Target, Glutaredoxin 2 from Crocodylidpoxvirus: MVKLILVGKSYCAMCRFAHALLNQPAITDKYELLCVNSFSLFSKENCLDLIGADRAYGVLTNLNNDPRYKSGVMLFKEEGDGSVKLVDLTKQLTLAATYGTDSVSIPELVAAIDSA

Starting design, a 94-residue minibinder: SEERRLLERLRRALAEAQGLFARGEVRSRRSRRKLREIRRLARRLERRVRARGQRMMADDLRSLIEVSRAGGISPEFFVEELAKYVKVFEDELN

The two are predicted to dock like this:
């Protein structure tokens, strides 16, 4: 099962919108959703507690020098080979923030995740 | 209430740390002692937040406290971020 890694902070509204979008049955039936706070990226111990050792090392290795992991909400997709790719949900998050979570098309959300 | 007294102690301790930082005492023994006090109070905040069912905020606090203890972030960043969680929780109590 493809794994999704949502990185954010609980006080961030866009992080809460992303969680609401991804924590729907149509998404969690297809993908394993793991929520990791951004502070965890600075400590392997916290990352191990939240997502497990093998996954933690994969995320840290792939994200170590990516400038995008340091800001806002970030969504990553872990491929079967352990590689991690950034998923761009800017459009979906804008719709959710403007018109509510129900305004976001599930097929379009899945397409955005799969095309990353 | 116990939660409001905890928040009051946290705000006071955070302000004291910020005062020390403003005087250039970021790495002094006094600052290190103050940060240990703040982490102890923040762990109490985490427990209260978790007991109220705010799991994501509690997990954030746990991670923030641990990364501060382990030296993964600066004292200034820790104090700045913790103040945001104190503000959020205080607003929820009001």
């Amino acid at each position: 099962m493809v794994k999704l890694i949502l990185v954010g902070k609980s006080y961030c509204a866009m992080c809460r919108f992303a969680h609401a979008l991804l924590n729907q049955p149509a998404i969690t039936d297809k993908y394993e959703l793991l929520c990791v706070n951004s502070f965890s990226l600075f400590s392997k111990e916290n990352c191990l507690d939240l997502i497990g050792a093998d996954r933690a090392y994969g995320v840290l290795t792939n994200l170590n020098n990516d400038p995008r992991y340091k800001s806002g909400v970030m969504l990553f997709k872990e491929e079967g080979d352990g590689s991690v790719k950034l998923v761009d949900l800017t459009k979906q998050l804008t719709l959710a923030a403007t018109y509510g979570t129900d305004s976001v098309s599930i097929p379009e959300l899945v397409a955005a995740i799969d095309s990353a | 209430s116990e939660e409001r007294r905890l928040l009051e102690r946290l705000r006071r301790a955070l302000a004291e740390a910020q005062g020390l930082f403003a005087r250039g005492e970021v790495r002094s023994r006094r600052s290190r002692r103050k940060l240990r006090e703040i982490r102890r109070l923040a762990r109490r905040l985490e427990r209260r937040v978790r007991a109220r069912g705010q799991r994501m905020m509690a997990d954030d606090l746990r991670s923030l406290i641990e990364v501060s203890r382990a030296g993964g972030i600066s004292p200034e960043f820790f104090v700045e971020e913790l103040a945001k969680y104190v503000k959020v929780f205080e607003d929820e109590l009001n």

The starting design met the target mainly through its third and fourth helices. At one target loop, binder Asp60 hydrogen-bonded to Ser10, Glu81 formed a salt bridge with Lys9 and a hydrogen bond with Tyr11, and Lys84 and Tyr85 lay against Tyr11. Nearby, binder Ser63 hydrogen-bonded to target Asn37. Binder Leu64, Phe77, Glu81 and Tyr85 gathered around target Phe39, while binder Val67 and Ile73 touched target Phe42. All structures and binding changes here came from a prediction model, and none was measured.

The first mutant, E66Q+I73E, scored about level with the starting design. Binder position 66 only grazed target Asn46 with either side chain, and the loop residue at 73 still touched target Phe42 as a glutamate. Binder Glu81 and Val88 gained packing against target Tyr11, while Val67 lost target Phe42, changes that may have offset each other. The starting design remained the current lead.

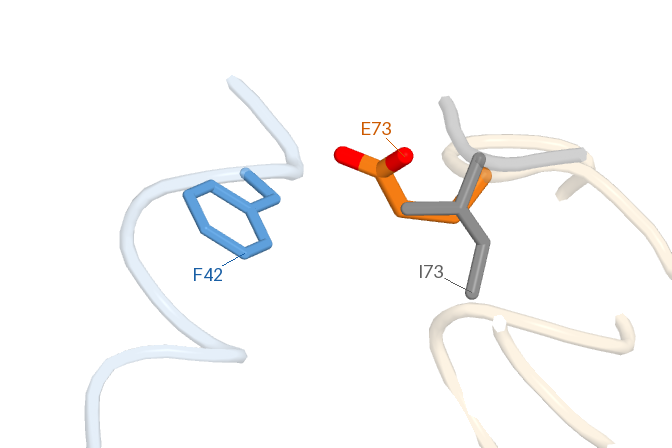
I73E beside target Phe42, with the old side chain in gray, the new one in orange and target residues in blue. Each close-up shows one of several predicted models, with close polar atoms joined by dashes; the description keeps to bonds found in a majority of the models.

M56Y scored above the starting design and became the current lead. The methionine, in the binder's third helix, had only brushed target Ser10 and His19. Tyrosine packed against both and also reached Cys15 and Arg16, suggesting that its broad ring filled space the slimmer methionine had left open. Binder Asp60 also gained a hydrogen bond to target Asn37.

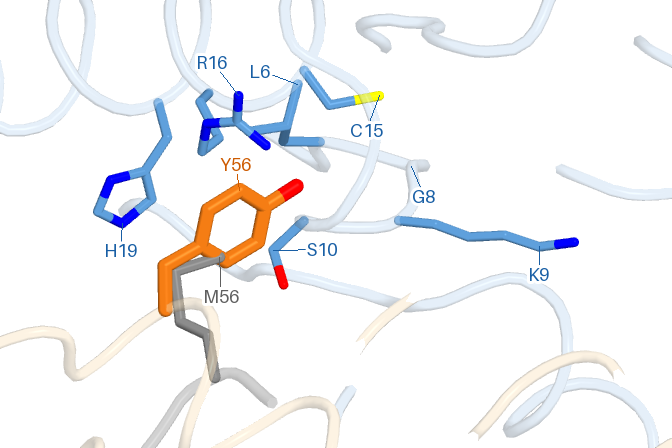
M56Y among target residues including Ser10, Cys15, Arg16 and His19.

R55K+V67L was expected to enhance affinity over the current lead, and both mutations were kept. Binder Arg55 had scarcely reached target Asn23, and lysine made no lasting contact. At binder position 67, valine had rested on target Ser43, whereas leucine met Phe39. Pairing a longer hydrophobic side chain with an aromatic ring was a plausible benefit, although neither mutation was tested alone.

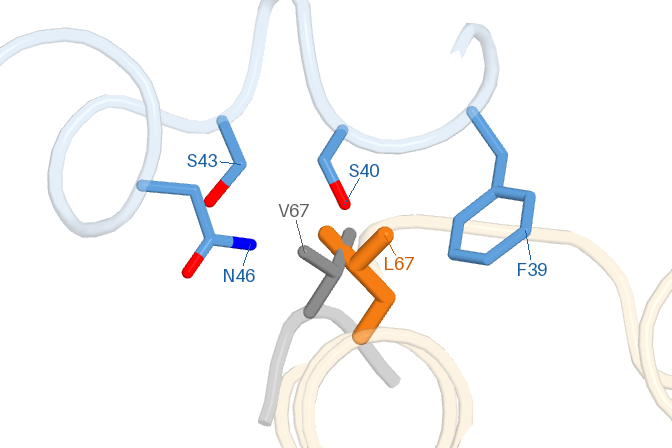
V67L with target Phe39, Ser40, Ser43 and Asn46.

S31G+D60Q scored far below the current lead, and the binder could not be placed reliably on the target. Binder Ser31 had made no steady contact, but Asp60 had hydrogen-bonded to both the backbone and side chain of target Ser10. The longer, neutral glutamine may have fitted those bonds poorly, and glycine may have loosened the binder's second helix.

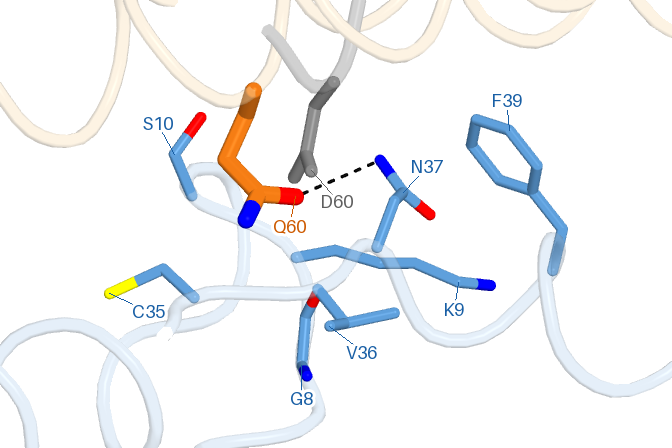
D60Q near target residues including Ser10, Asn37 and Phe39.

With F77L+Y85T, the design scored above the current lead and replaced it. Both mutations shrank aromatic residues in the fourth helix. Binder Leu77 kept the contact with target Phe39, while Thr85 only skimmed target Ser10 and Tyr11, where tyrosine had packed against both and against Phe39. Meanwhile, binder Tyr56 gained target Leu6, Lys9 and Arg16. The smaller pair may have let the binder settle differently, though binder Asp60 and Leu64 lost their contacts with Phe39.

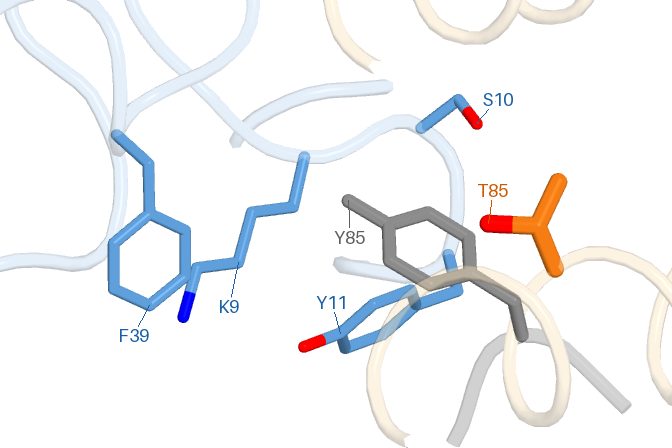
Y85T with target Lys9, Ser10, Tyr11 and Phe39.

L67H+K84D was expected to reduce affinity sharply, and no dependable bound structure emerged. Binder Leu67 had covered target Phe39 and Ser40, and binder Lys84 had lain against target Tyr11. Histidine is more polar than leucine, and aspartate lacks lysine's long carbon chain and reverses its charge, so either mutation could have spoiled packing against an aromatic ring.

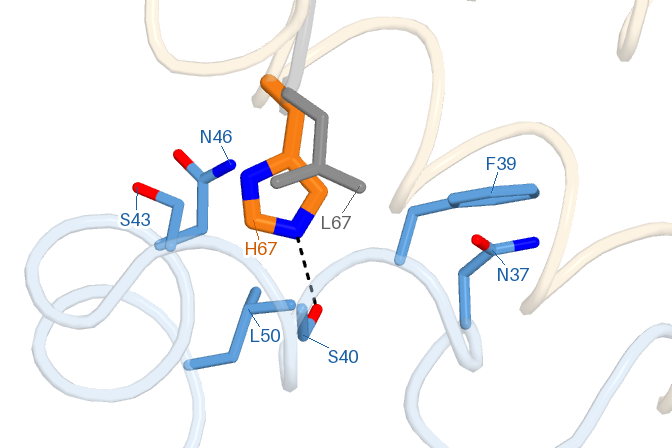
L67H near target residues including Asn37, Phe39 and Ser40.

The mutant E81W+V88Q scored far below the current lead. Binder Trp81 still touched target Phe39 but gave up glutamate's salt bridge to Lys9, along with its hydrogen bond and packing with Tyr11. Binder Gln88 touched target Tyr11 as valine had, while Tyr56 lost target Leu6 and Cys35. The missing polar bonds offered a likely explanation, but the mutations' effects were not separated.

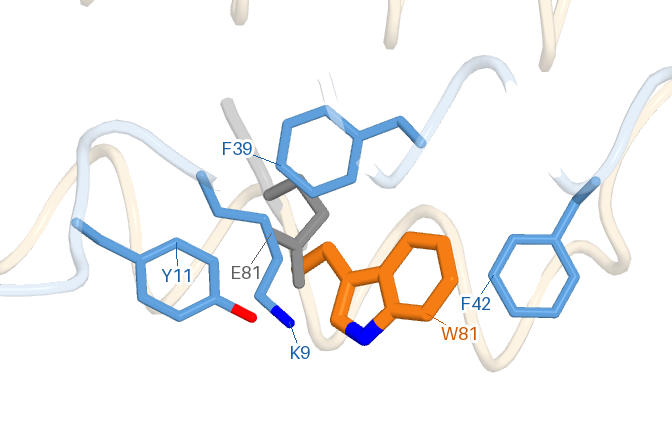
E81W with target Lys9, Tyr11, Phe39 and Phe42.

For K84Q, the expected result was a large reduction in affinity. Binder Gln84 lay against target Tyr11 just as lysine had, and no contacts changed elsewhere, so the contacts did not explain the drop. The positive charge may have mattered, since both this mutant and the earlier one containing K84D removed it.

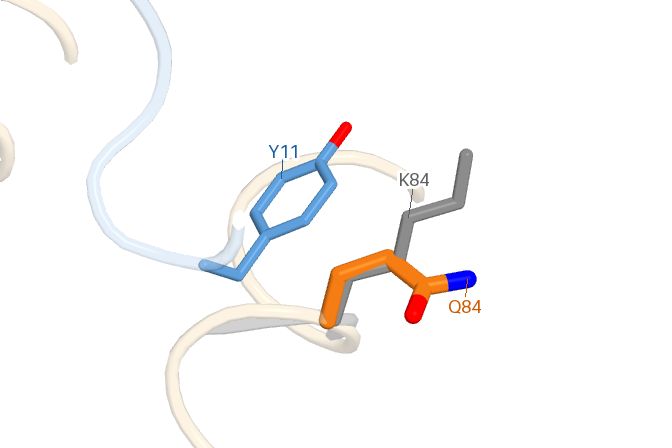
K84Q beside target Tyr11.

D60S+S63D scored far below the current lead and left the binder's placement uncertain. Binder Asp60 had hydrogen-bonded to target Ser10 and Asn37, and binder Ser63 to target Ser40 and the backbone of Asn37. The swap preserved overall charge, which suggested that the location of each group mattered. Serine at 60 may have been too short, and aspartate at 63 would normally be unable to donate a side-chain hydrogen bond.

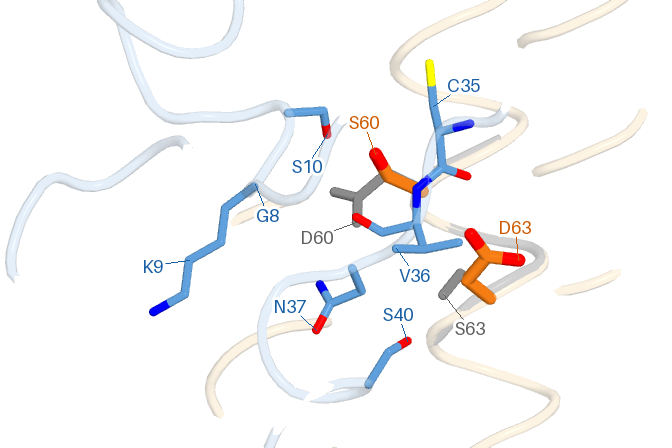
D60S+S63D laid onto the earlier design's pose, near target residues including Ser10, Asn37 and Ser40.

D60M was expected to reduce affinity greatly. Methionine spread across target Lys9, Ser10, Cys35, Val36 and Asn37 but made none of aspartate's hydrogen bonds. Binder Glu81 also lost its salt bridge to target Lys9, although Tyr56 gained a hydrogen bond to that lysine's backbone. This single mutation suggested that extra packing could not replace the short carboxylate at 60, in line with the glutamine and serine mutants.

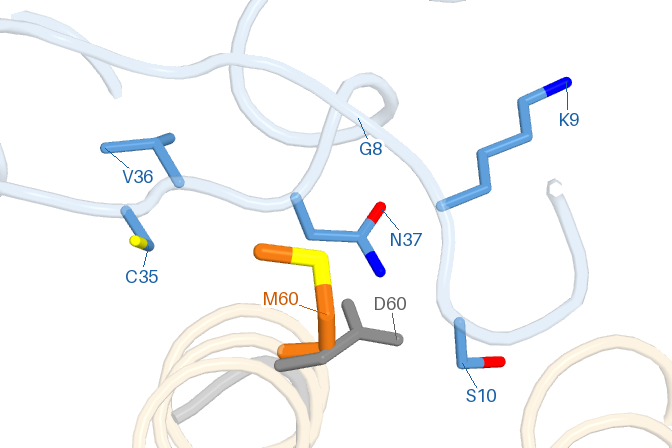
D60M among target residues including Lys9, Ser10, Cys35 and Asn37.

Next, L64K+I73V scored far below the current lead, with no trustworthy model of the complex. Binder Leu64 had rested against target Asn37, and binder Ile73 against target Phe39. Lysine may have brought a charge into a partly buried spot, and the shorter valine may have covered the ring less well. Their separate costs remained unknown.

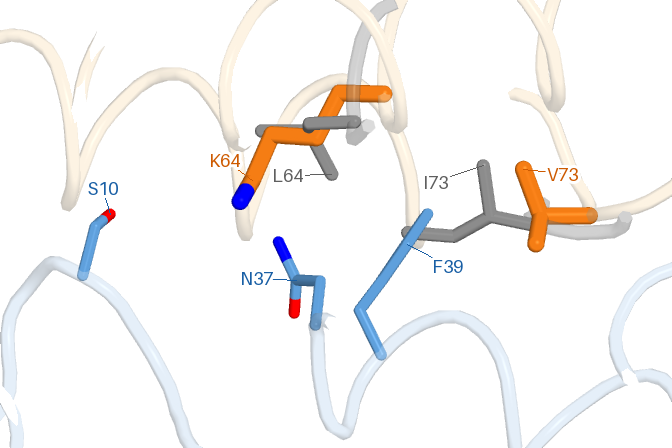
L64K+I73V with target Ser10, Asn37 and Phe39.

Y56L+S63L was expected to reduce affinity by a wide margin, and the prediction settled on no clear binding arrangement. Binder Tyr56 had nestled among target Leu6, Lys9, Ser10, Cys15, Arg16, His19 and Cys35, a space that leucine would probably fill less completely. At binder position 63, leucine added bulk and removed the hydroxyl suited to bonding with target Asn37 and Ser40. Either change could have been responsible.

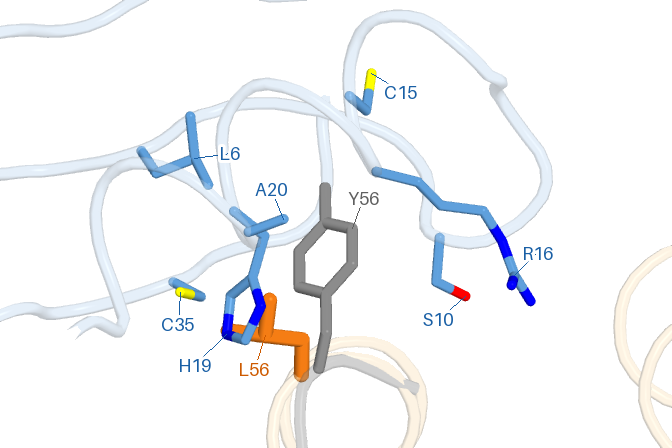
Y56L laid onto the earlier design's pose, near target residues including Leu6, Cys15 and His19.

Y56F scored far below the current lead. Phenylalanine touched the same target residues as tyrosine, and binder Met57 even gained contact with target Ser10, so the contacts left the result unexplained. Only a hydroxyl had been removed. Its added reach or polarity presumably mattered, although the current lead showed no hydrogen bond from it to the target.

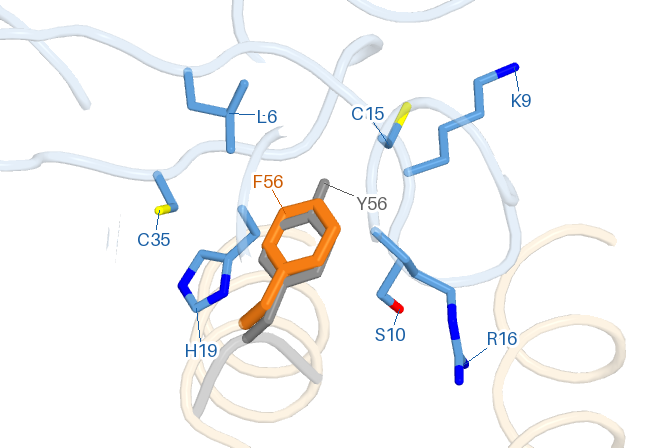
Y56F among target residues including Leu6, Cys15, His19 and Cys35.

With Y56A, affinity was expected to fall steeply, and the binder had no well-defined position. Alanine's methyl group could hardly span the space that tyrosine had occupied between target Leu6, His19 and Cys35. Together with the methionine, leucine and phenylalanine variants, this suggested that the site favored the whole tyrosine side chain, both ring and hydroxyl.

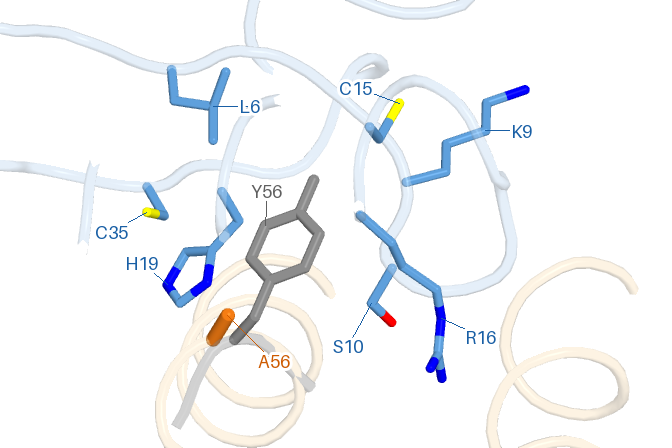
Y56A laid onto the earlier design's pose, near target residues including Leu6, His19 and Cys35.

E92L scored below the current lead. Binder Glu92, near the end of the fourth helix, had formed a salt bridge with target Arg16, whereas leucine found no stable partner on the target. Losing that charge pair probably accounted for the decline, which was milder than those seen on replacing binder Tyr56 or Asp60.

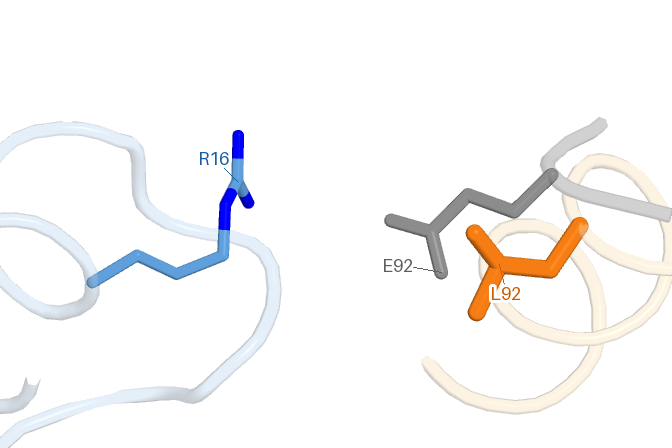
E92L beside target Arg16.

E81K was expected to reduce affinity severely and yielded no reliable complex. Binder Glu81 had paired with target Lys9, hydrogen-bonded to Tyr11 and packed against Tyr11 and Phe39. Lysine removed the hydrogen-bond acceptor and may have been repelled by Lys9. As with the tryptophan mutant, the result suggested that this position suited a carboxylate.

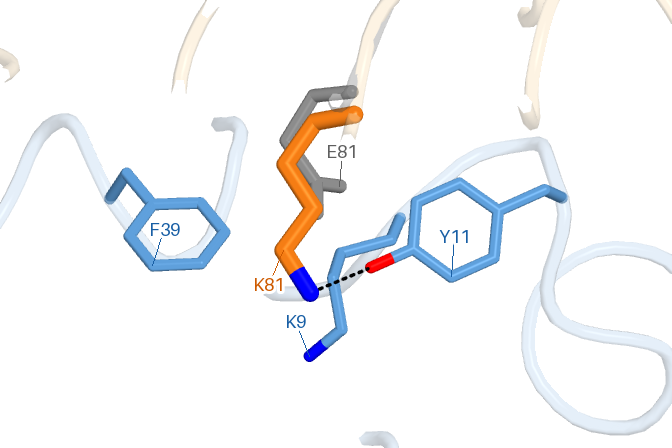
E81K with target Lys9, Tyr11 and Phe39.

M57V scored above the current lead and was carried forward. Both methionine and valine made only glancing contact with target Ser10 and Arg16. Elsewhere, binder Asp59 gained packing against target Cys35, while target Lys9 lost its contact with binder Asp60 and its salt bridge with Glu81. These contacts did not clearly explain the gain, though a smaller neighbor may have adjusted how binder Tyr56 and its helix sat. The Lys9 salt bridge appeared dispensable here.

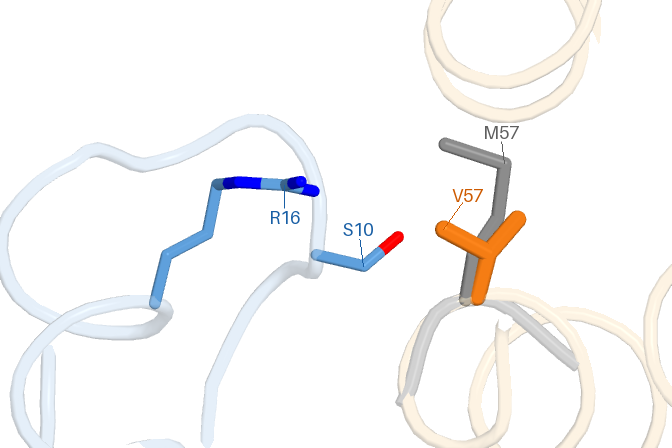
M57V with target Ser10 and Arg16.

The best design overall carried R55K+M56Y+M57V+V67L+F77L+Y85T. It scored far above the starting design, and its interface was predicted with confidence.

Final design: SEERRLLERLRRALAEAQGLFARGEVRSRRSRRKLREIRRLARRLERRVRARGQKYVADDLRSLIELSRAGGISPELFVEELAKTVKVFEDELN

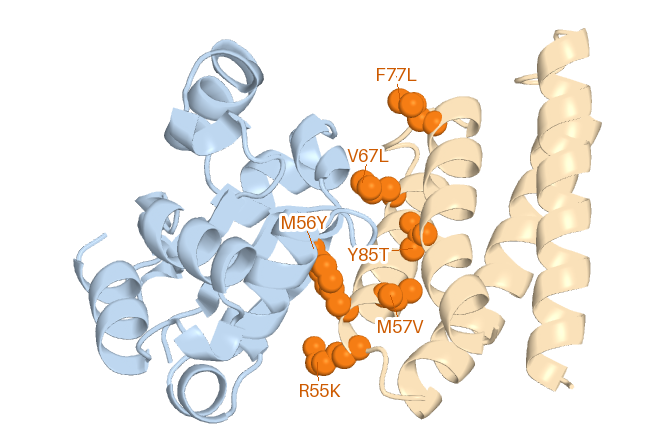
The whole final complex, with the target in pale blue, the binder in pale orange and side chains that differ from the start as orange spheres.

Against this target, the predictions favored a tyrosine at binder position 56, seated among target Leu6, Cys15, Arg16, His19 and Cys35. Beside it they favored short polar side chains, with binder Asp60 bonding to target Ser10 and Asn37, and binder Ser63 to target Asn37 and Ser40. Aliphatic residues supplied the neighboring packing: binder Leu64 on target Asn37, and binder Leu67, Ile73 and Leu77 around target Phe39, though these were only tested in paired mutations.

Along the binder's fourth helix, the preferred residues were Glu81 and Lys84 against target Tyr11, which Val88 also touched, and Glu92 opposite target Arg16. Smaller side chains suited binder position 57 and, changed together, 77 and 85. The predictions argued against trimming Tyr56 even by its hydroxyl, trading Asp60's hydrogen bonds for hydrophobic bulk, or removing or reversing the charges at binder positions 81, 84 and 92.